The starting design was a 118-residue nanobody set against a pyridoxamine 5'-phosphate oxidase N-terminal domain-containing protein from Chloroflexota.

Target: MPAPITADVEAFVRQPHVAALATVRPDGRPHVTPVWYDFDGREFTVATFRNTQKLKNLSHKGFATLCIFTHNSPYRNVIVESTARVGSPLDNVWRERVAIRYLGEHAGRVYVQETAGWDWIAIHIRPLRWTSTGFSDG

Starting nanobody: EVKLVESGGGLVQPGGSLRLSCAASGFTISNYAMGWYRQTPGKQRDLVADINEYGSTYYGDSVKGRFTISRDNTKNTVYLQMNSLKPEDTAVYYCAALNEYIPPAVYWGQGTQVTVSS

Predicted complex (target, then binder):
Amino acid sequence: MPAPITADVEAFVRQPHVAALATVRPDGRPHVTPVWYDFDGREFTVATFRNTQKLKNLSHKGFATLCIFTHNSPYRNVIVESTARVGSPLDNVWRERVAIRYLGEHAGRVYVQETAGWDWIAIHIRPLRWTSTGFSDG
Amino acid sequence: EVKLVESGGGLVQPGGSLRLSCAASGFTISNYAMGWYRQTPGKQRDLVADINEYGSTYYGDSVKGRFTISRDNTKNTVYLQMNSLKPEDTAVYYCAALNEYIPPAVYWGQGTQVTVSS
């Protein structure tokens, strides 16, 4: 087990950062897309669509890495090497809470309404190894 | 301005064929997943078929083997070839474009009516 994460690292990842999600294509080539996420203290959850490359990659090989970082000073990053599994369809309660976190209440609710007709599927990402830079020990 | 315009709908007898087209303007479809959905009055939209930006296709169970989705990125157009049509295929058919960047965006067309009637 890597060292436990500090309170500062946990507080950072619980903020609504845009993360880069890396997955592996069936032919071994890397694939990276920006994602929104939620972290419940144990797992990250990412919403995606049925016919996406990231979902196909994870159905083939269940490993993913999240990179969560700041765009501006002070520069901080957290890299989470993980296993990932394709989960159940996401309900609108989860989607609304997350959209409001990123967009605010009005824009978040509008976004969920405008995208409700699409098949939203959870990706559950379980951390294996945490690496952080730019926090108090670094 | 982003627009998706469906065409090719109409009235057809059971067993017949139709080809739907969806022309996109205001964006290029090359980086989008494109799909066809259908809706009958009082029901939710059902996925008929989609095709991602890499060309992988997916079909709903009720249309698999009968319908074919394709894309022509040079014409900024997606197609749905509908063969062996059944009365159950009667619906308004919508074209959709999906971008899973942040925030993910979904664009919808206005729909085209397909009626399969004996």

With each chain numbered sequentially, the binder's CDR2 loop sat around target Asn51. Its CDR3 loop spread across the target's aromatic Trp36, Phe49, Tyr111, Trp118 and Trp120, and formed a salt bridge from Glu100 to target Lys54. All structures and outcomes here were computed, and none was tested experimentally.

## Trial 1

N31D, Y32N and A105G replaced residues with no stable hold on the target. The prediction came out about level, so the starting design remained the parent sequence. Only Gly105 reached the target, grazing its aromatic patch, which probably explained the indifference.

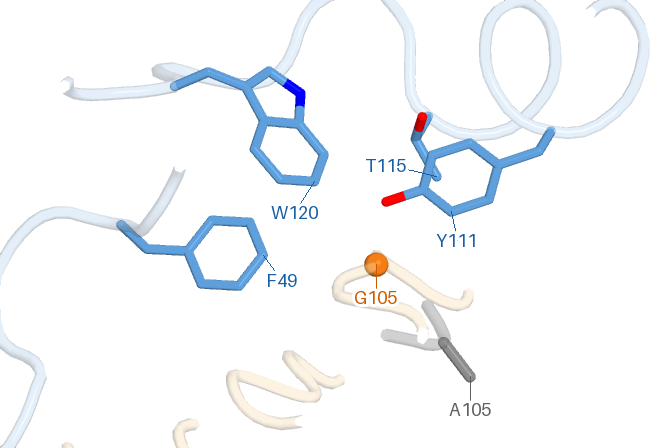
A105G near target Phe49, Tyr111 and Trp120, with the old side chain gray, the new orange and target residues blue. The close-ups each come from a single predicted structure, whose polar contacts are dashed; the text goes by what most predictions agree on, which may be fewer bonds.

## Trial 2

A33S and T57I changed residues without steady contacts, while V106Y replaced a valine resting on target Trp118. The variant came out ahead in the prediction and became the parent sequence. Tyr106 lay against target Tyr111, Glu114 and Thr115, hydrogen-bonding to the glutamate. Its longer reach plausibly helped, although Ser33 also met target Phe49 and Ile57 brushed target Asn51.

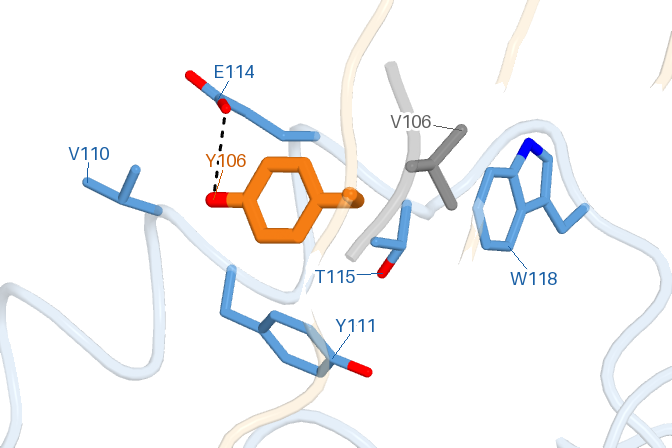
V106Y beside target Tyr111, Glu114, Thr115 and Trp118.

## Trial 3

N99S, I102R and P104G came next. Asn99 had no steady partner, Ile102 covered target Val18 and Pro34 through Trp36, and Pro104 touched target Trp36 and Tyr111. These replacements were expected to enhance affinity and were kept. The new residues made little contact, but binder Asn52 and Tyr54 gained hydrogen bonds to target Asn51 and Arg25, respectively. Perhaps a more flexible loop let the binder settle differently.

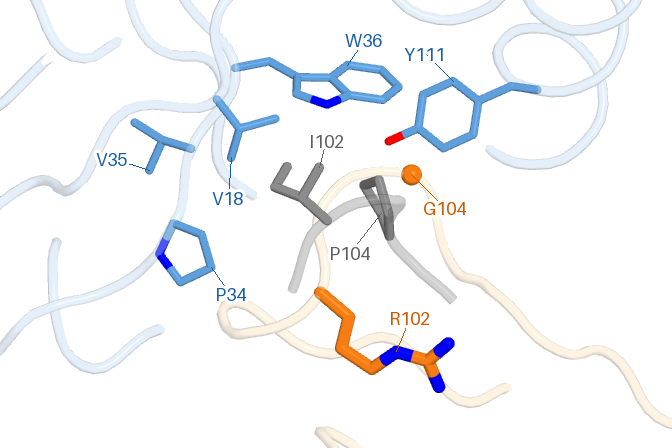
I102R and P104G with target Val18, Pro34, Trp36 and Tyr111.

## Trial 4

L98M, G104S and Y106V altered a leucine on target Phe49, Trp118 and Trp120, a glycine skimming target Trp36, and the tyrosine on the target's Tyr111 helix. The combination fell behind in the prediction. All three new residues made contacts, but binder Tyr54 lost its bond to target Arg25. Valine also stopped short of target Glu114, a possible cost.

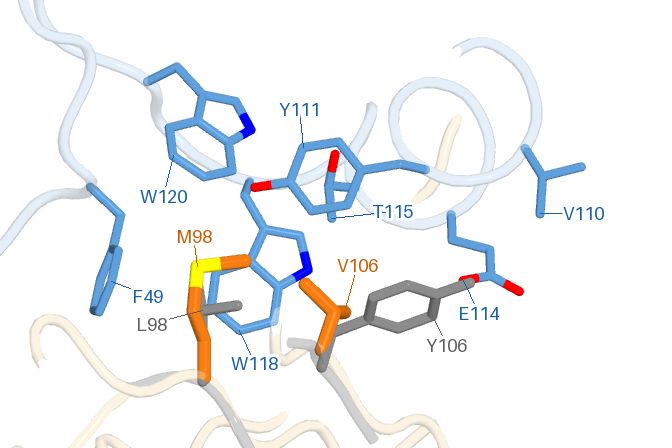
L98M and Y106V among target Phe49, Tyr111, Glu114 and Trp118.

## Trial 5

L98I and Y106P revisited the residues on the target's aromatic patch and helix, joined by A105T at a noncontacting position. Reduced affinity was predicted. Ile98 kept leucine's partners, whereas Pro106 traded target Tyr111 for Trp118. Losing the tyrosine ring or constraining the backbone may have hurt.

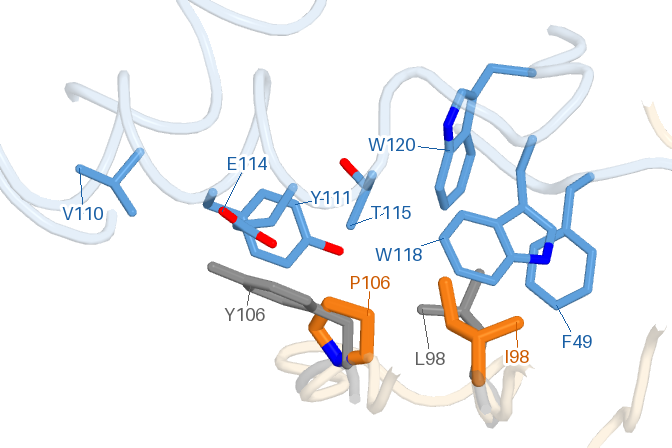
Y106P and L98I with target Phe49, Tyr111 and Trp118.

## Trial 6

I57Q, S99F and G104F replaced residues that only grazed target Asn51, Phe49, and Trp36 with Tyr111, respectively. This variant came out far behind in the prediction. Phe104 reached target Thr48 and Trp120, Phe99 found no steady partner, and binder Asn52 lost contacts with target Asn51. The bulky rings may have shifted the binder.

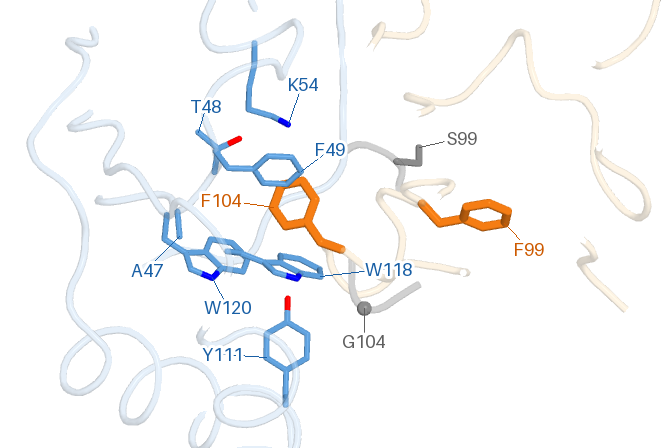
G104F and S99F near target Thr48, Phe49 and Trp120, with the old binder laid onto the new pose.

## Trial 7

I51S changed a residue brushing target Asn51, L98N the leucine on the aromatic patch, and E100L the glutamate paired with target Lys54. A large drop in affinity was expected. Leu100 could form neither that salt bridge nor glutamate's hydrogen bonds to the backbone of target Gln53 and Lys54, and Asn98 lost target Trp120. Both losses probably mattered.

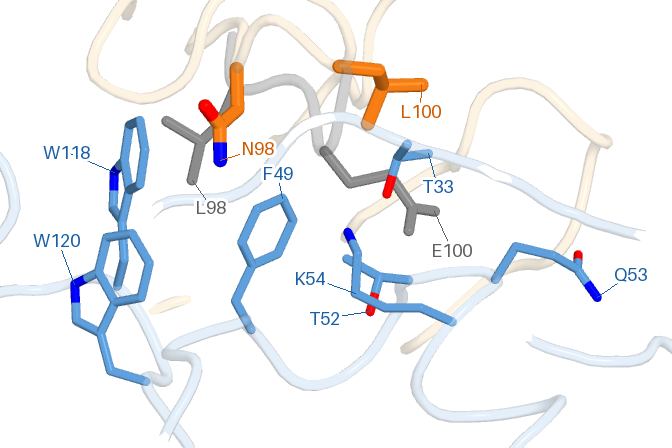
E100L and L98N with target Phe49, Gln53, Lys54 and Trp120.

## Trial 8

S56P replaced a serine hydrogen-bonded to target Asn51, and P103G a proline lying along target Pro34, Val35 and Trp36, with L98I on the aromatic patch. The prediction put the variant behind the parent sequence. Pro56 kept only the backbone bond to target Asn51, and Gly103 exchanged its packing for a backbone bond to target Tyr111. These seemed likelier causes than Ile98, which retained its partners.

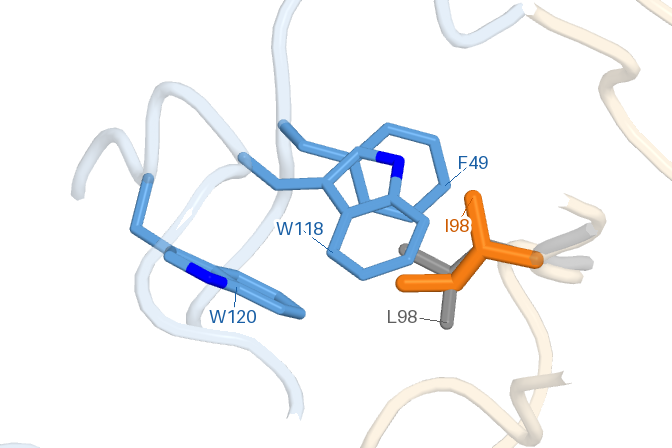
L98I against target Phe49, Trp118 and Trp120.

## Trial 9

Y54K, E100R and P103S changed residues contacting target Arg25, Lys54 and Trp36, respectively. The result trailed far behind in the prediction. The binder could not be placed reliably, leaving its contacts unknown. Putting positive charges near the target's arginine and lysine may have caused repulsion.

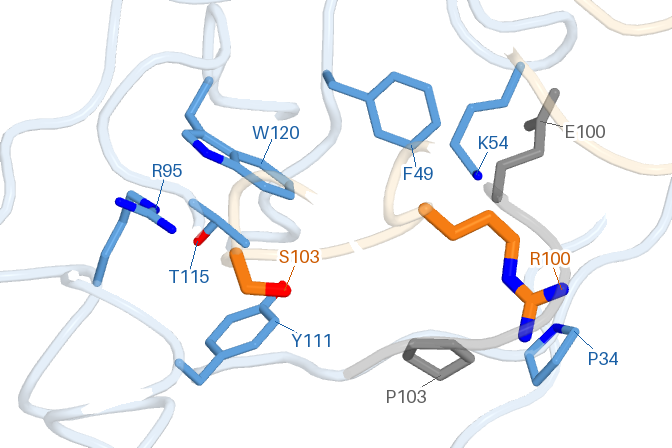
E100R and P103S near target Pro34, Phe49 and Lys54, with the variant laid onto the earlier design's pose.

## Trial 10

L98G and Y106F altered the contacts with the aromatic patch and helix, while R102L changed an unengaged arginine. Together they were expected to reduce affinity. Gly98 only skimmed the patch, and Phe106 left target Glu114 for Phe49, Trp118 and Trp120, perhaps imperfectly filling the space leucine had vacated.

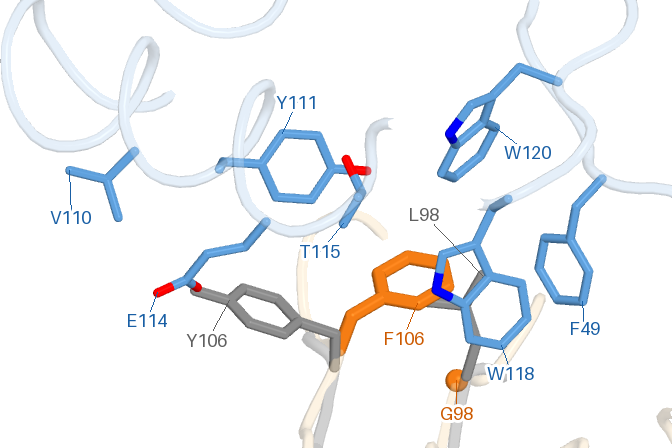
Y106F and L98G among target Phe49, Glu114, Trp118 and Trp120.

## Trial 11

T28S and A105T changed noncontacting residues, alongside L98I on target Phe49, Trp118 and Trp120. This set came out ahead in the prediction and became the parent sequence. Ile98 touched the same rings, and Ser28 and Thr105 stayed unengaged, so contacts did not explain the gain. Trial 5 had shared L98I and A105T, which pointed to Y106P as its likely liability.

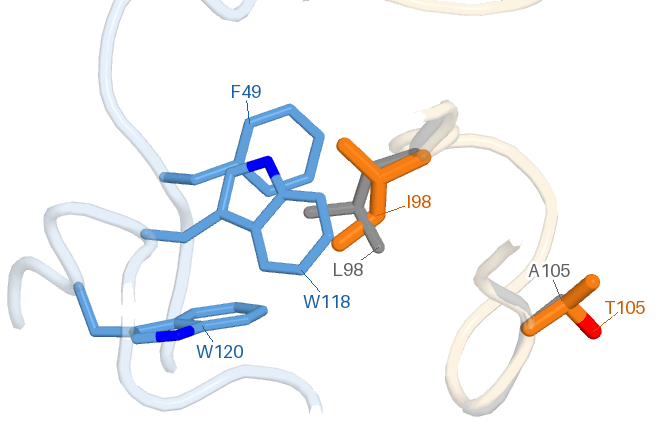
L98I and A105T with target Phe49, Trp118 and Trp120.

## Trial 12

I98L, G104P and Y106V restored starting residues where the binder met the aromatic patch, grazed target Trp36 and lay on the helix. Predicted affinity fell sharply. Leu98 and Val106 touched only target Trp118, while Pro104 took over target Phe49 and Trp120. The stiffer proline may have rearranged the loop unfavorably.

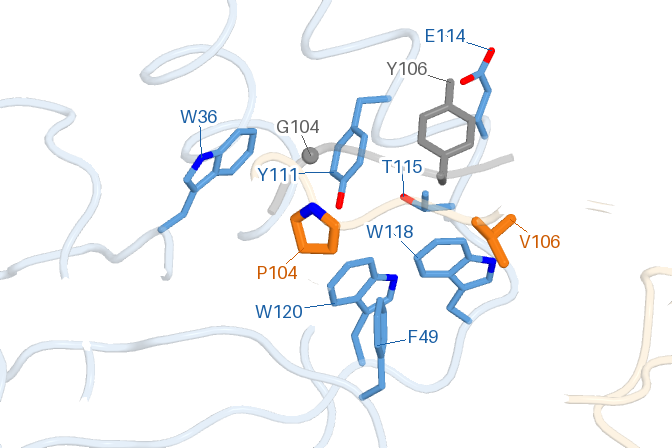
Y106V and G104P with target Phe49, Tyr111, Trp118 and Trp120.

## Trial 13

I98N, P103I and Y106F replaced residues on the aromatic patch, the target's Pro34 to Trp36 stretch and the helix. The variant came out behind in the prediction. Ile103 and Phe106 retained their predecessors' partners, but Asn98 lost target Trp120. A polar amide probably suited that greasy surface poorly.

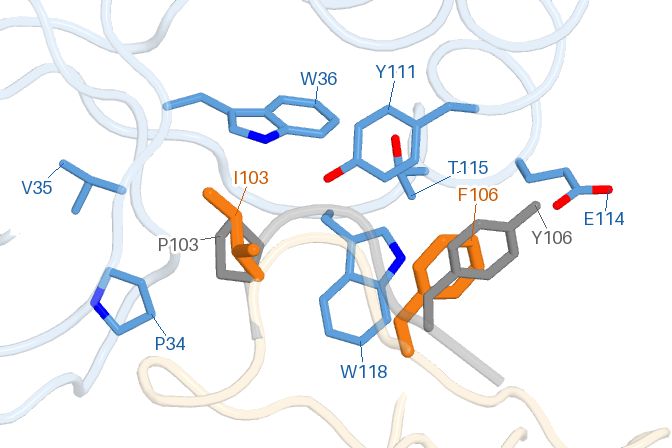
Y106F and P103I beside target Pro34, Trp36, Tyr111 and Glu114.

## Trial 14

I98L and Y106H again changed the patch and helix contacts, and S99N replaced a serine grazing target Phe49. They were expected to reduce affinity greatly. His106 held the helix and hydrogen-bonded to target Glu114, Leu98 missed target Trp120, and Asn99 had no steady partner. Such modest changes did not explain so large a drop.

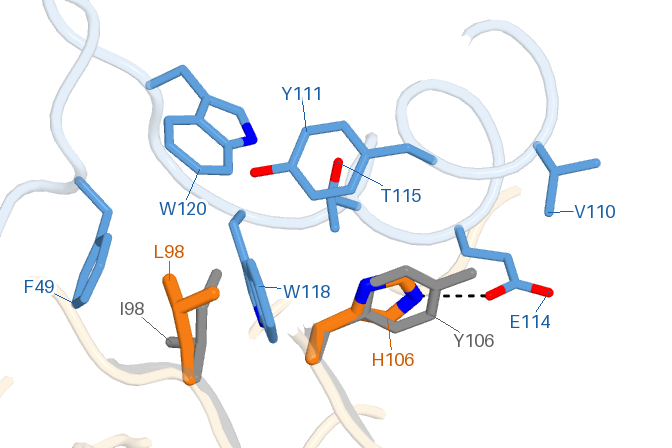
Y106H and I98L with target Phe49, Glu114 and Trp120.

## Trial 15

N52Y, A96F and Y101S replaced an asparagine bonded to target Asn51, an alanine against target Trp118 and a tyrosine bonded to target His31. The parent sequence stayed ahead in the prediction. Tyr52 leaned on target Phe49 and Asn51, Phe96 stayed on target Trp118, and Ser101 touched only target Thr33. Added bulk apparently could not offset the lost hydrogen bonds.

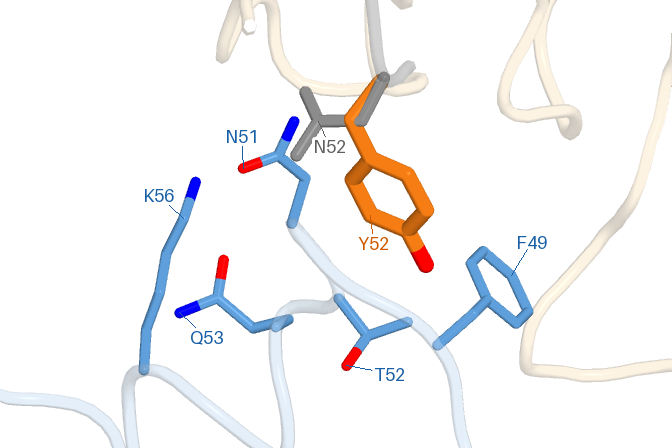
N52Y near target Phe49, Asn51 and Gln53.

## Trial 16

S99N, R102I and P103I changed the serine near target Phe49, the unengaged arginine and the proline along target Pro34 to Trp36. The design landed far behind in the prediction. Those positions kept essentially the same contacts, leaving the result unexplained, though trial 14 had also contained S99N.

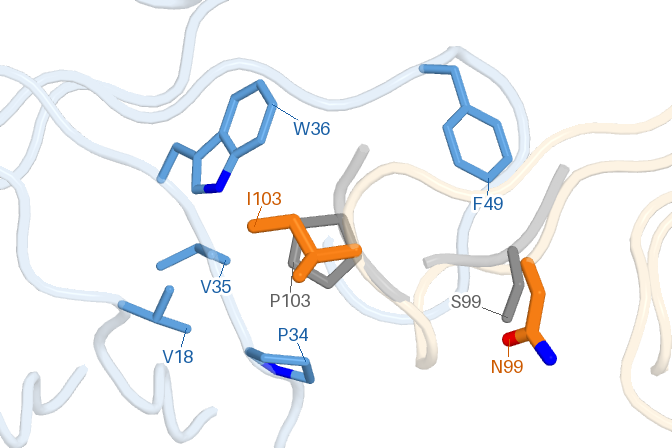
P103I and S99N with target Pro34, Val35, Trp36 and Phe49.

## Trial 17

N52F replaced the asparagine bonded to target Asn51, while A97P and G104E changed residues lightly touching target Trp118 and Trp36, respectively. A steep loss of affinity was predicted, and no dependable binding pose emerged. Removing a hydrogen bond while restricting the CDR3 backbone may have been too disruptive.

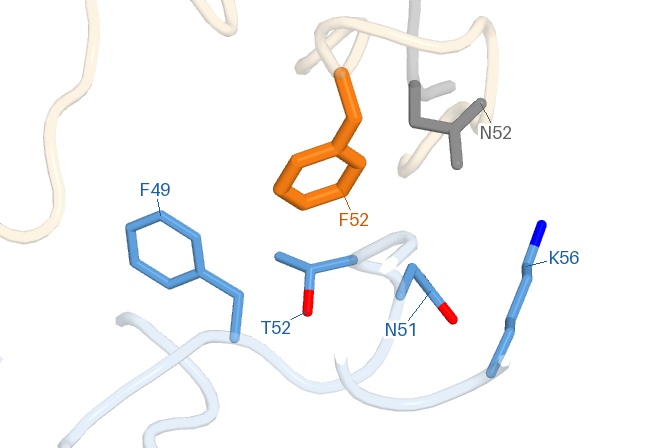
N52F with target Phe49, Asn51, Thr52 and Lys56.

## What the predictions favored

The best design came from trial 11 and finished far ahead of the start in the prediction. It carried T28S, A33S, T57I, L98I, N99S, I102R, P104G, A105T and V106Y.

Final nanobody: EVKLVESGGGLVQPGGSLRLSCAASGFSISNYSMGWYRQTPGKQRDLVADINEYGSIYYGDSVKGRFTISRDNTKNTVYLQMNSLKPEDTAVYYCAAISEYRPGTYYWGQGTQVTVSS

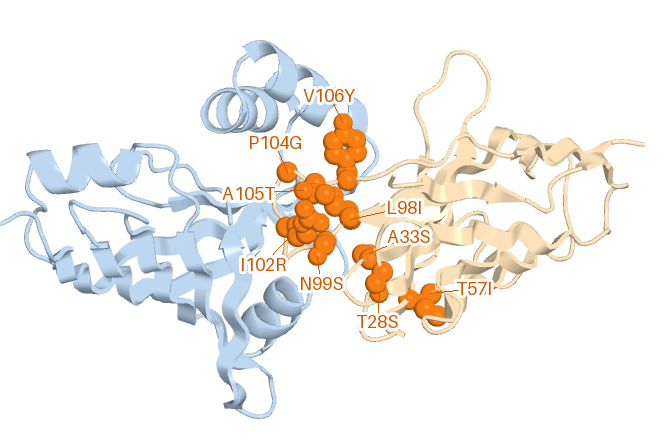
The final complex, with the target pale blue, the binder pale orange and side chains that differ from the start as orange spheres.

Because replacements always came in groups, individual roles remained inferences. The predictions favored a hydrophobic side chain such as isoleucine at binder position 98 against target Phe49, Trp118 and Trp120, tyrosine at 106 along the target's Tyr111 helix, and proline at 103 on target Pro34 through Trp36. The binder's framework residues Tyr37 and Trp108 also covered target Trp118.

Beside that packing, they favored polar partners: Glu100 for target Lys54 and the nearby backbone, Tyr101 for target His31, and Asp50, Asn52 and Ser56 around target Asn51. Small residues suited binder positions 99 and 104. The changes to avoid, by these predictions, were enlarging those two, putting glycine or asparagine at 98, placing an aromatic ring at 52, and giving up Pro103, Tyr106 or the negative charge at 100.